Fitting a minibinder to a DUF3368 domain

A surface that mixes charged side chains, greasy patches and exposed backbone asks a binder to bury hydrophobic groups without stranding polar ones. That was the problem posed by this site on a DUF3368 domain-containing protein from unclassified Betaproteobacteria. However plausible they look, all structures and binding effects described here were computed, and none was measured.

The target sequence: MAREVVLADASPLIALARVGGLPWLRKLYKSISITEEVRGEATRARELPGAAAIAAAIKQGWIRVLRQEWSEPPLPLLDTGEASSLRAAIALGPGTLVLLDDLQARREAQRLGIAMTGTAGIIVEARRAGLIPAAGPVFARLAEEGFHLGDDLLQAILAELGEK

The starting 70-residue minibinder: MTIDSGDKRISILKPSDDEFLLMVSDERGFPNFYDIEISDQEDEALKNILRIAGLSDLFDEVKEKMKELR

The two are predicted to dock like this:
């Protein structure tokens, strides 16, 4: 079944923008949606790496900013961007995929039955789709940008992909 | 470990002594990642993950493969 909507939280959006990965999102999904809360966070400081690329993608129209707001359910353990993204996913229905990196947010999505992936999943999919020749160098670049995977998780992913 | 079911694929990884990671690819090949903490609640977590993925009928097979990885 095709995904009806792909939503992104700010963290994976920023991480991908910093490693030049926004074109991978466009190729994989054609368009993605973000809440106004996520837009504010991801573009807050234009001089920061990645924020200009996200703003440009919004202007081009392939990152769409949702105009609707949802206040339910209460999600007191999550920040505003994460909570808004999960509320939107519930309202938009079971075909929705959410890009999330934060462990607590991922646990809430799992509890709520919401399909999710994250920065690591996008890199794996980009590698499998032939958009990048290897995932290892991209994960190394992310670590330089301050986005670290745990070493055991990274090695498990690379082994699954047949790298190193 | 990998299990194929039609056009869906489940890869089972064990990144630490305390957890499994399931990488579930849907019919377009998009991976979804799910963590299963090893605990007395792991069966319920697995059932929930497989229900989300539309793969509830694979519960016993996935559980057996997880045993092999312990």
């Amino acid at each position: 079944m095709a995904r009806e909507v792909v939503l992104a939280d700010a963290s994976p959006l920023i991480a991908l923008a910093r490693v030049g990965g926004l074109p991978w999102l466009r190729k994989l999904y054609k368009s993605i949606s973000i809440t106004e809360e996520v837009r504010g966070e991801a573009t807050r400081a234009r001089e920061l790496p990645g924020a200009a690329a996200i703003a440009a993608a919004i202007k081009q129209g392939w990152i769409r900013v949702l105009r609707q707001e949802w206040s339910e359910p209460p999600l007191p353990l999550l920040d505003t961007g994460e909570a808004s993204s999960l509320r939107a996913a519930i309202a938009l229905g079971p075909g929705t995929l959410v890009l999330l990196d934060d462990l607590q947010a991922r646990r809430e999505a799992q509890r709520l039955g919401i399909a999710m992936t994250g920065t690591a999943g996008i890199i794996v999919e980009a590698r499998r789709a032939g958009l990048i020749p290897a995932a290892g160098p991209v994960f190394a670049r992310l670590a330089e940008e301050g986005f670290h995977l745990g070493d055991d998780l990274l090695q498990a992913i690379l082994a699954e992909l047949g790298e190193k | 470990m990998t299990i194929d079911s039609g056009d869906k694929r489940i890869s089972i990884l064990k990144p630490s002594d305390d957890e499994f990671l399931l990488m579930v690819s849907d019919e377009r090949g998009f991976p979804n990642f799910y963590d299963i903490e090893i605990s007395d609640q792991e069966d319920e977590a697995l059932k929930n993950i497989l229900r989300i993925a539309g793969l509830s009928d694979l519960f016993d097979e996935v559980k057996e493969k997880m045993k092999e990885l312990r």

A script made each mutant from the best design so far. Mutations always refer to the binder.

The first mutant combined S16N, in a loop, with P31I, in the fourth strand. Neither old residue had assignable contacts, because the starting design could not be placed reliably on the target. Modelled in the complex, the mutant seemed a far stronger binder, and both mutations were carried forward. Binder N16 rested against target D152, while I31 packed against target V124 and E125 and hydrogen-bonded through its backbone to T117 and E125. Replacing proline frees a backbone NH, which may have helped the strand dock, though N16 could share the credit.

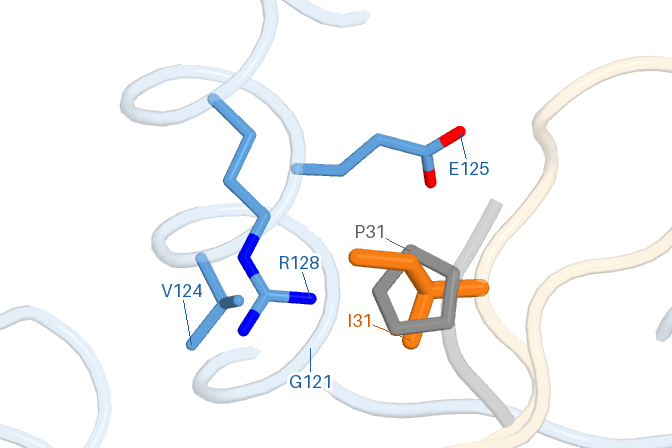
P31I near target G121, V124, E125 and R128, with the old side chain gray, the new one orange and target residues blue. Here and below, any dashes link polar atoms that lie close in one sampled model; some don't hold up in repeat predictions, and the text doesn't count them.

Next came E27P, at a loop position with no lasting target contact, and I31V, which shortened the side chain lying on target V124 and E125. Predicted affinity fell sharply. V31 kept the backbone hydrogen bonds but touched target G121 in place of V124, and binder L13, N16 and F33 each lost a contact. Valine may have been too short, although P27, still clear of the target, could have strained its loop.

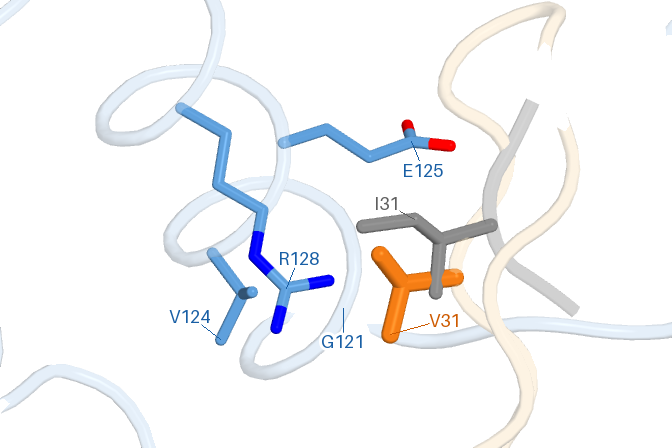
I31V beside target G121, V124, E125 and R128.

G29S and F30Y changed neighbors in the fourth strand, where G29 grazed target E125 and F30 packed against target Y29 and L97. This mutant was flagged as probably much looser than the best design so far. It had no reliable placement, so contacts could not explain why. Lost glycine flexibility and a poorly accommodated hydroxyl were both possible.

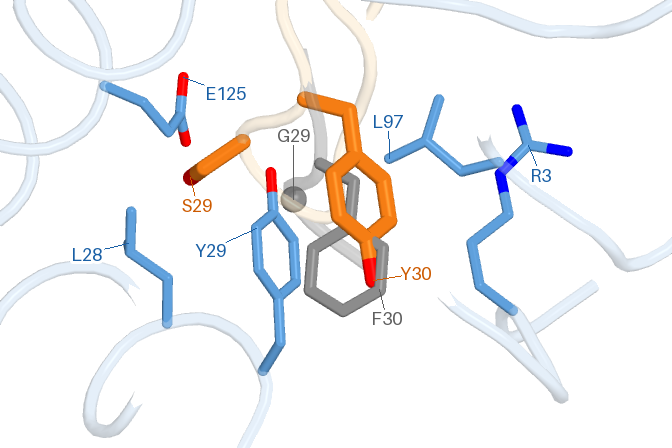
F30Y and G29S, with target R3, L28, Y29, L97 and E125.

Another mutant paired I31V with Y34F. Binder I31 lay on target V124 and E125, and Y34 on target Q110 and M116. The model suggested a much weaker binder. F34 kept the tyrosine's contacts, but V31 again missed V124 and also lost its backbone hydrogen bond to E125. New contacts from binder T2 and S11 did not compensate. Two large losses sharing I31V suggested that isoleucine's extra carbon mattered, though it was never tested alone.

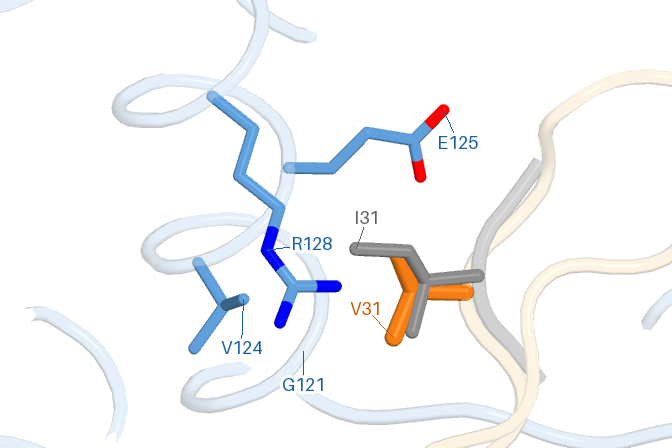
I31V among target G121, V124, E125 and R128.

F30H replaced the ring on target Y29 and L97, while N48Q lengthened a helix residue that brushed target Q110. The mutant was predicted to gain affinity and became the best design so far. H30 gave up L97 but stayed on Y29, and it both packed against and hydrogen-bonded to target E125. Q48 only skimmed target Q110 and R111, while binder I49 settled against Q110. Histidine offers a flat ring and a hydrogen-bond donor together, plausibly a good match for a tyrosine beside a carboxylate, though the two mutations were not separated.

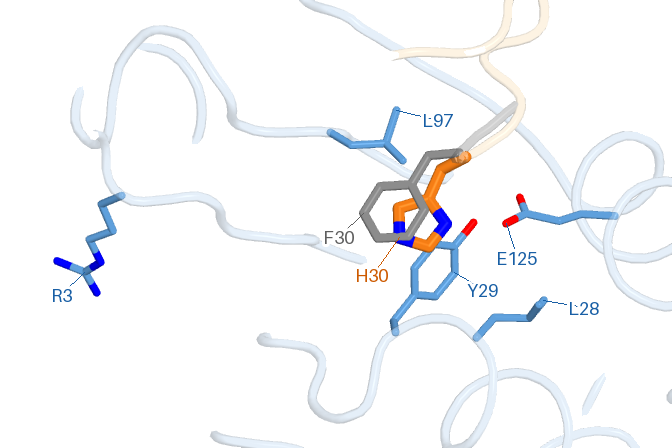
F30H, with target R3, L28, Y29, L97 and E125.

G29N and N32P followed. Binder G29 had just reached target E125, and N32 lightly touched target L97, A115, M116 and T117. Binding was computed to be far looser. The binder shifted on the target: P32 lay against Y29, T117 and E125, with a backbone hydrogen bond to Y29, and N29 held no lasting contact. Binder N16, M23 and R28 lost contacts, and R9 approached the like-charged target R128. Proline may have distorted the strand along which the binder docked.

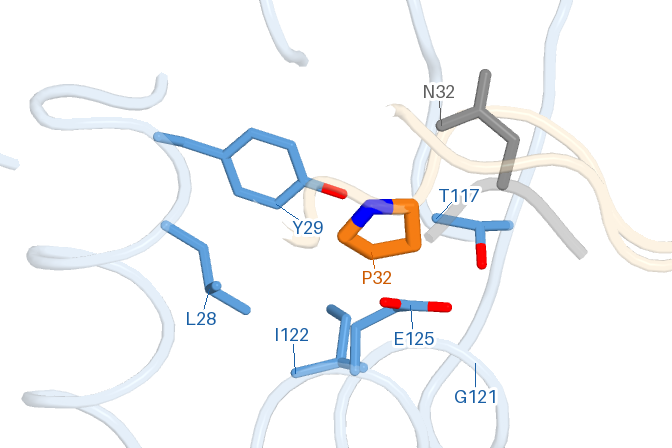
N32P, with the old binder laid onto the new pose, near target L28, Y29, T117, G121, I122 and E125.

T2H altered a first-strand residue at the fringe of target E160, and G29S again replaced the glycine grazing target E125. This mutant seemed a weaker binder in the model. H2 made no persistent contact and S29 still only grazed E125, which explained little. Every mutant replacing binder G29 had fared worse, so the backbone there may have needed glycine's freedom.

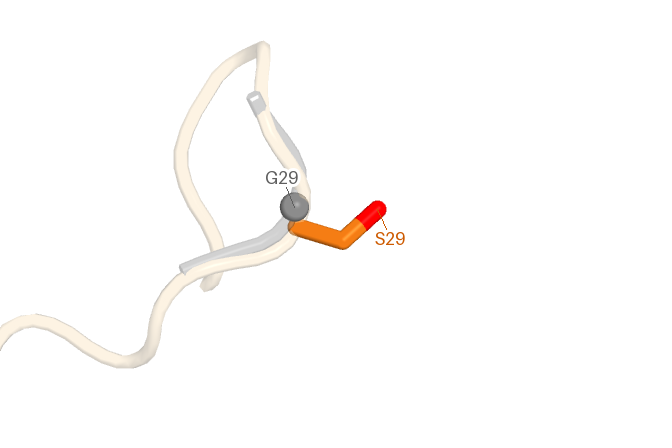
G29S, with no target residue close enough to be drawn.

L13K and H30E introduced charges. Binder L13, in the second strand, packed against target A156 and E160, and H30 engaged target Y29 and E125. The predicted loss of affinity was large, and no dependable complex emerged. Glutamate would have faced the like charge of E125, and lysine would have put a charge where leucine had packed. Either could have been responsible.

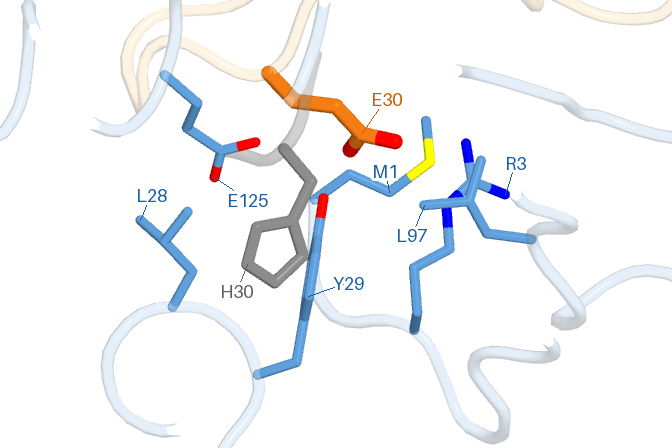
H30E, with target M1, R3, L28, Y29, L97 and E125.

E37L replaced a fourth-strand glutamate salt-bridged to target R107, and I49L reshaped a helix residue resting on target Q110. This pair came out as probably much looser than the best design so far, with no settled position on the target. Leucine cannot pair with arginine's charge, which made the salt bridge a natural suspect, but I49L may have contributed.

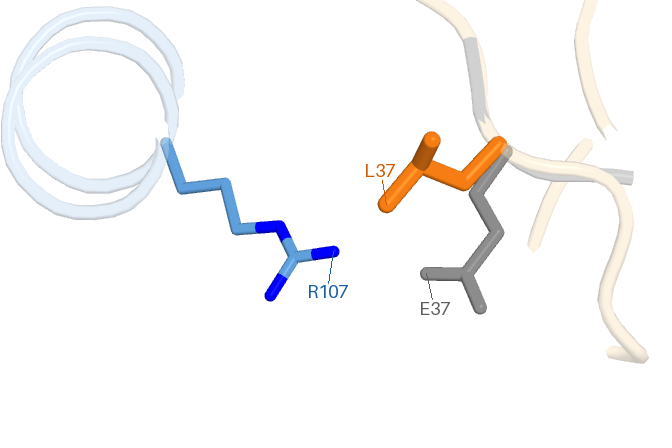
E37L beside target R107, with the mutant laid onto the earlier design's pose.

N32D and D35A moved a negative charge along the fourth strand. Binder N32 lightly touched target L97 and A115 through T117, and D35 formed a salt bridge with target R106. Modelling pointed to a far weaker binder and could not place it with confidence. The mutant had probably traded a paired carboxylate for an unpaired one in largely nonpolar surroundings.

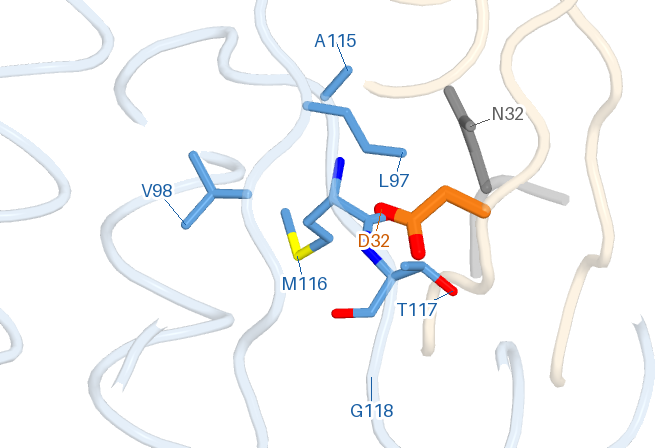
N32D near target L97, A115, M116 and T117, with the mutant laid onto the earlier design's pose.

P15N, M23Y and I49V came together. Loop residue P15 lay on target D152, third-strand M23 on target V124 and E160, and I49 on target Q110. Expected affinity dropped steeply, and the binder again lacked a trustworthy placement. Losing proline's rigidity or crowding the methionine's space with a ring might have been the cause, but no contacts were available to decide.

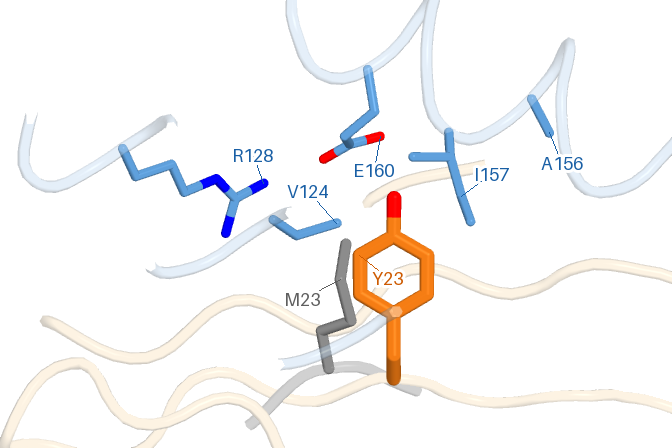
M23Y, with target V124, R128, A156, I157 and E160.

Y34F was then paired with I52M. In the best design so far, Y34 packed against target M116, and helix residue I52 covered the target loop of G113, I114 and A115. The prediction was for looser binding. F34 kept M116 and added A115, but M52 held only G113, and binder N16 and I49 lost contacts. Isoleucine's branched shape probably covered this loop better, although a cost from losing the tyrosine hydroxyl could not be excluded.

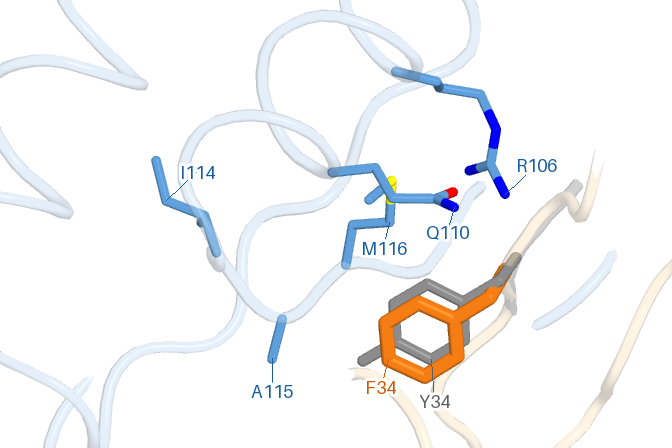
Y34F, with target R106, Q110, I114, A115 and M116.

F33Y and Q48E changed the strand and the helix. Binder F33 packed against target T117, A120, G121 and I157, while its backbone hydrogen-bonded to target R106 and M116. Q48 skimmed target Q110 and R111. As modelled, the mutant seemed to bind more weakly. Y33 kept the hydrogen bonds and added packing on R106 and G118 but lost I157, while E48 only brushed Q110 and G113. Binder N16, L21 and M23 also lost contacts. The hydroxyl may have been awkward in this tight space, though the new charge was another candidate.

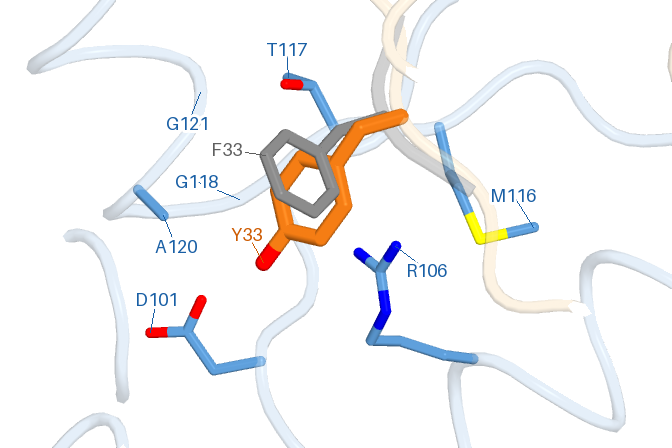
F33Y among target R106, M116, T117, G118, A120 and G121.

M1I changed the binder's first residue, at the edge of target E160, and I52V trimmed the side chain over target G113, I114 and A115. The mutant lost predicted affinity. I1 had no stable contact, and V52 no longer reached I114, although binder Q48 now touched G113. Both replacements for I52 had thus lost I114, suggesting that the loop preferred isoleucine's particular shape.

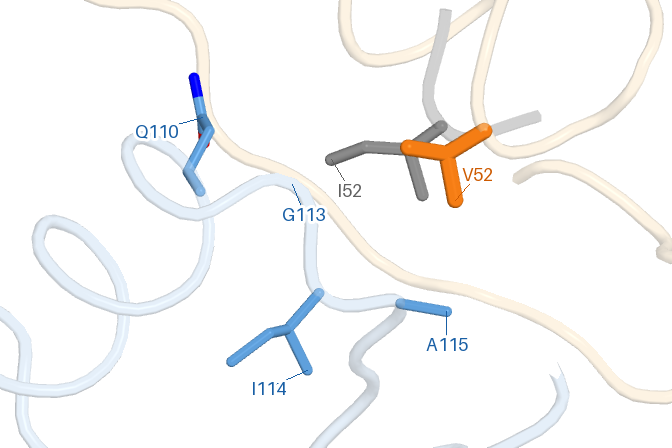
I52V, with target Q110, G113, I114 and A115.

N16T and N32T exchanged two asparagines, one resting on target D152 and the other lightly touching target L97 and A115 through T117. The mutant was judged probably far looser than the best design so far. T16 kept D152, and T32 packed against target M116 and hydrogen-bonded to its backbone, but binder F33 lost T117 and I52 lost I114. The new bond may have come at the expense of neighboring packing.

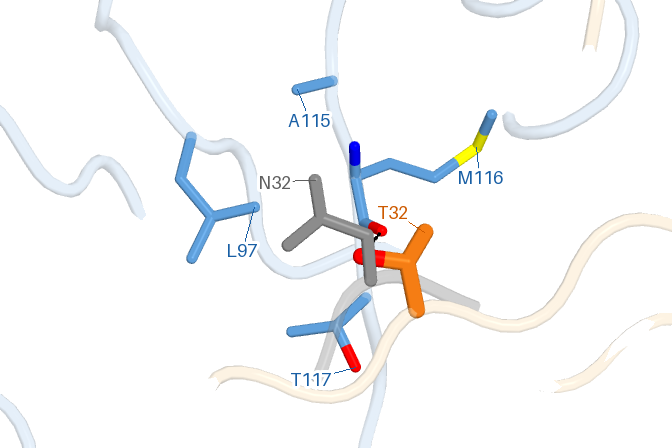
N32T beside target L97, A115, M116 and T117.

E19Y, F33M and I49V were made together. Third-strand E19 had no regular target partner, F33 lay against target T117, A120, G121 and I157, and I49 rested on target Q110. The modelled complex suggested a stronger binder, and all three were carried forward. Y19 just reached target L153, and V49 stayed on Q110. M33 kept the backbone hydrogen bonds to target R106 and M116 but packed only on A120. Binder L21 and M23 lost contacts, while P15 gained target A156, Y34 gained A115, and Q48 hydrogen-bonded to the backbone of Q110. A flexible methionine may have let the binder settle better, but no mutation could be credited alone. I49V, earlier part of a large loss, was evidently tolerable here.

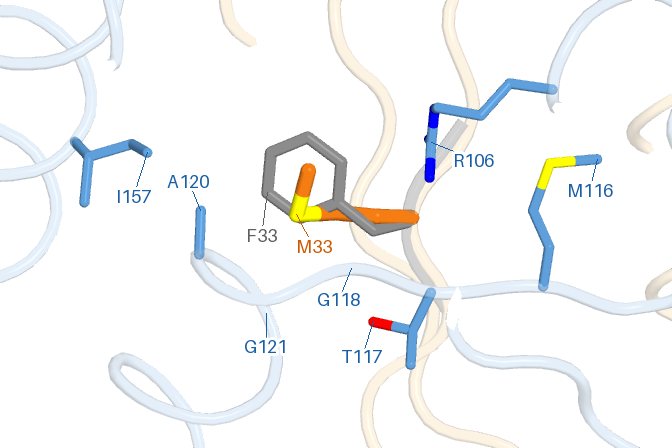
F33M, with target R106, M116, T117, A120, G121 and I157.

D40E lengthened a loop residue that kept no contact with the target, and A45Q enlarged a helix residue at the margin of target Q110. Predicted affinity stayed about the same, and neither mutation was kept. E40 remained unengaged and Q45 only brushed Q110, so both positions were probably too peripheral for these changes to matter.

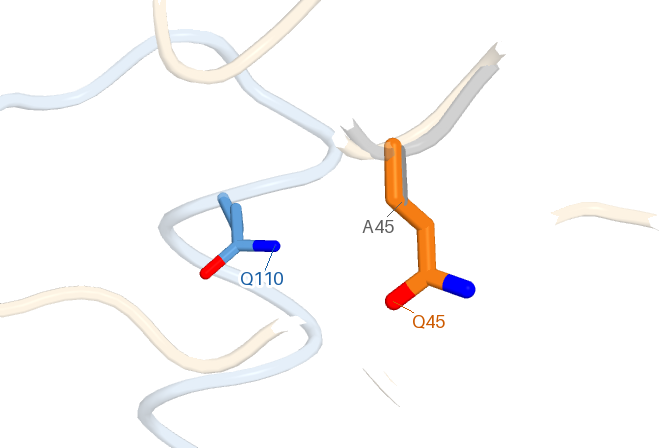
A45Q beside target Q110.

The best design overall carried S16N, E19Y, F30H, P31I, F33M, N48Q and I49V. It had a confidently modelled interface and was predicted to bind far better than the start.

Its sequence: MTIDSGDKRISILKPNDDYFLLMVSDERGHINMYDIEISDQEDEALKQVLRIAGLSDLFDEVKEKMKELR

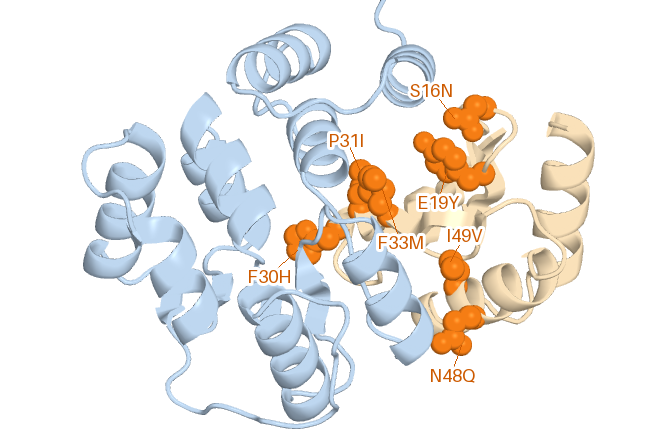
The whole final complex, with the target pale blue, the binder pale orange and side chains that differ from the start as orange spheres.

The predictions favored an interface carried by the binder's fourth strand, with backbone hydrogen bonds from positions 31, 33 and 35 to target R106, Q110, M116, T117 and E125. Along that strand they favored a small hydrogen-bonding ring, H30, between target Y29 and E125; isoleucine at 31 to reach V124; methionine at 33 on A120; and tyrosine at 34 over A115 and M116. The acidic D35 and E37 paired with target R106 and R107. On one flank, binder L13, P15 and M23 supplied nonpolar packing around target V124, L153, A156 and I157, with N16 against D152. On the other, Q48 and V49 met target Q110, and I52 covered the loop from G113 to A115.

The predictions disfavored mutants that replaced binder G29 or N32, changed I31 or I52, put tyrosine at 30 or 33, placed a charge at 13 or 30, or removed the acids at 35 or 37. Since every mutant carried more than one mutation, these preferences remained inferences from combinations.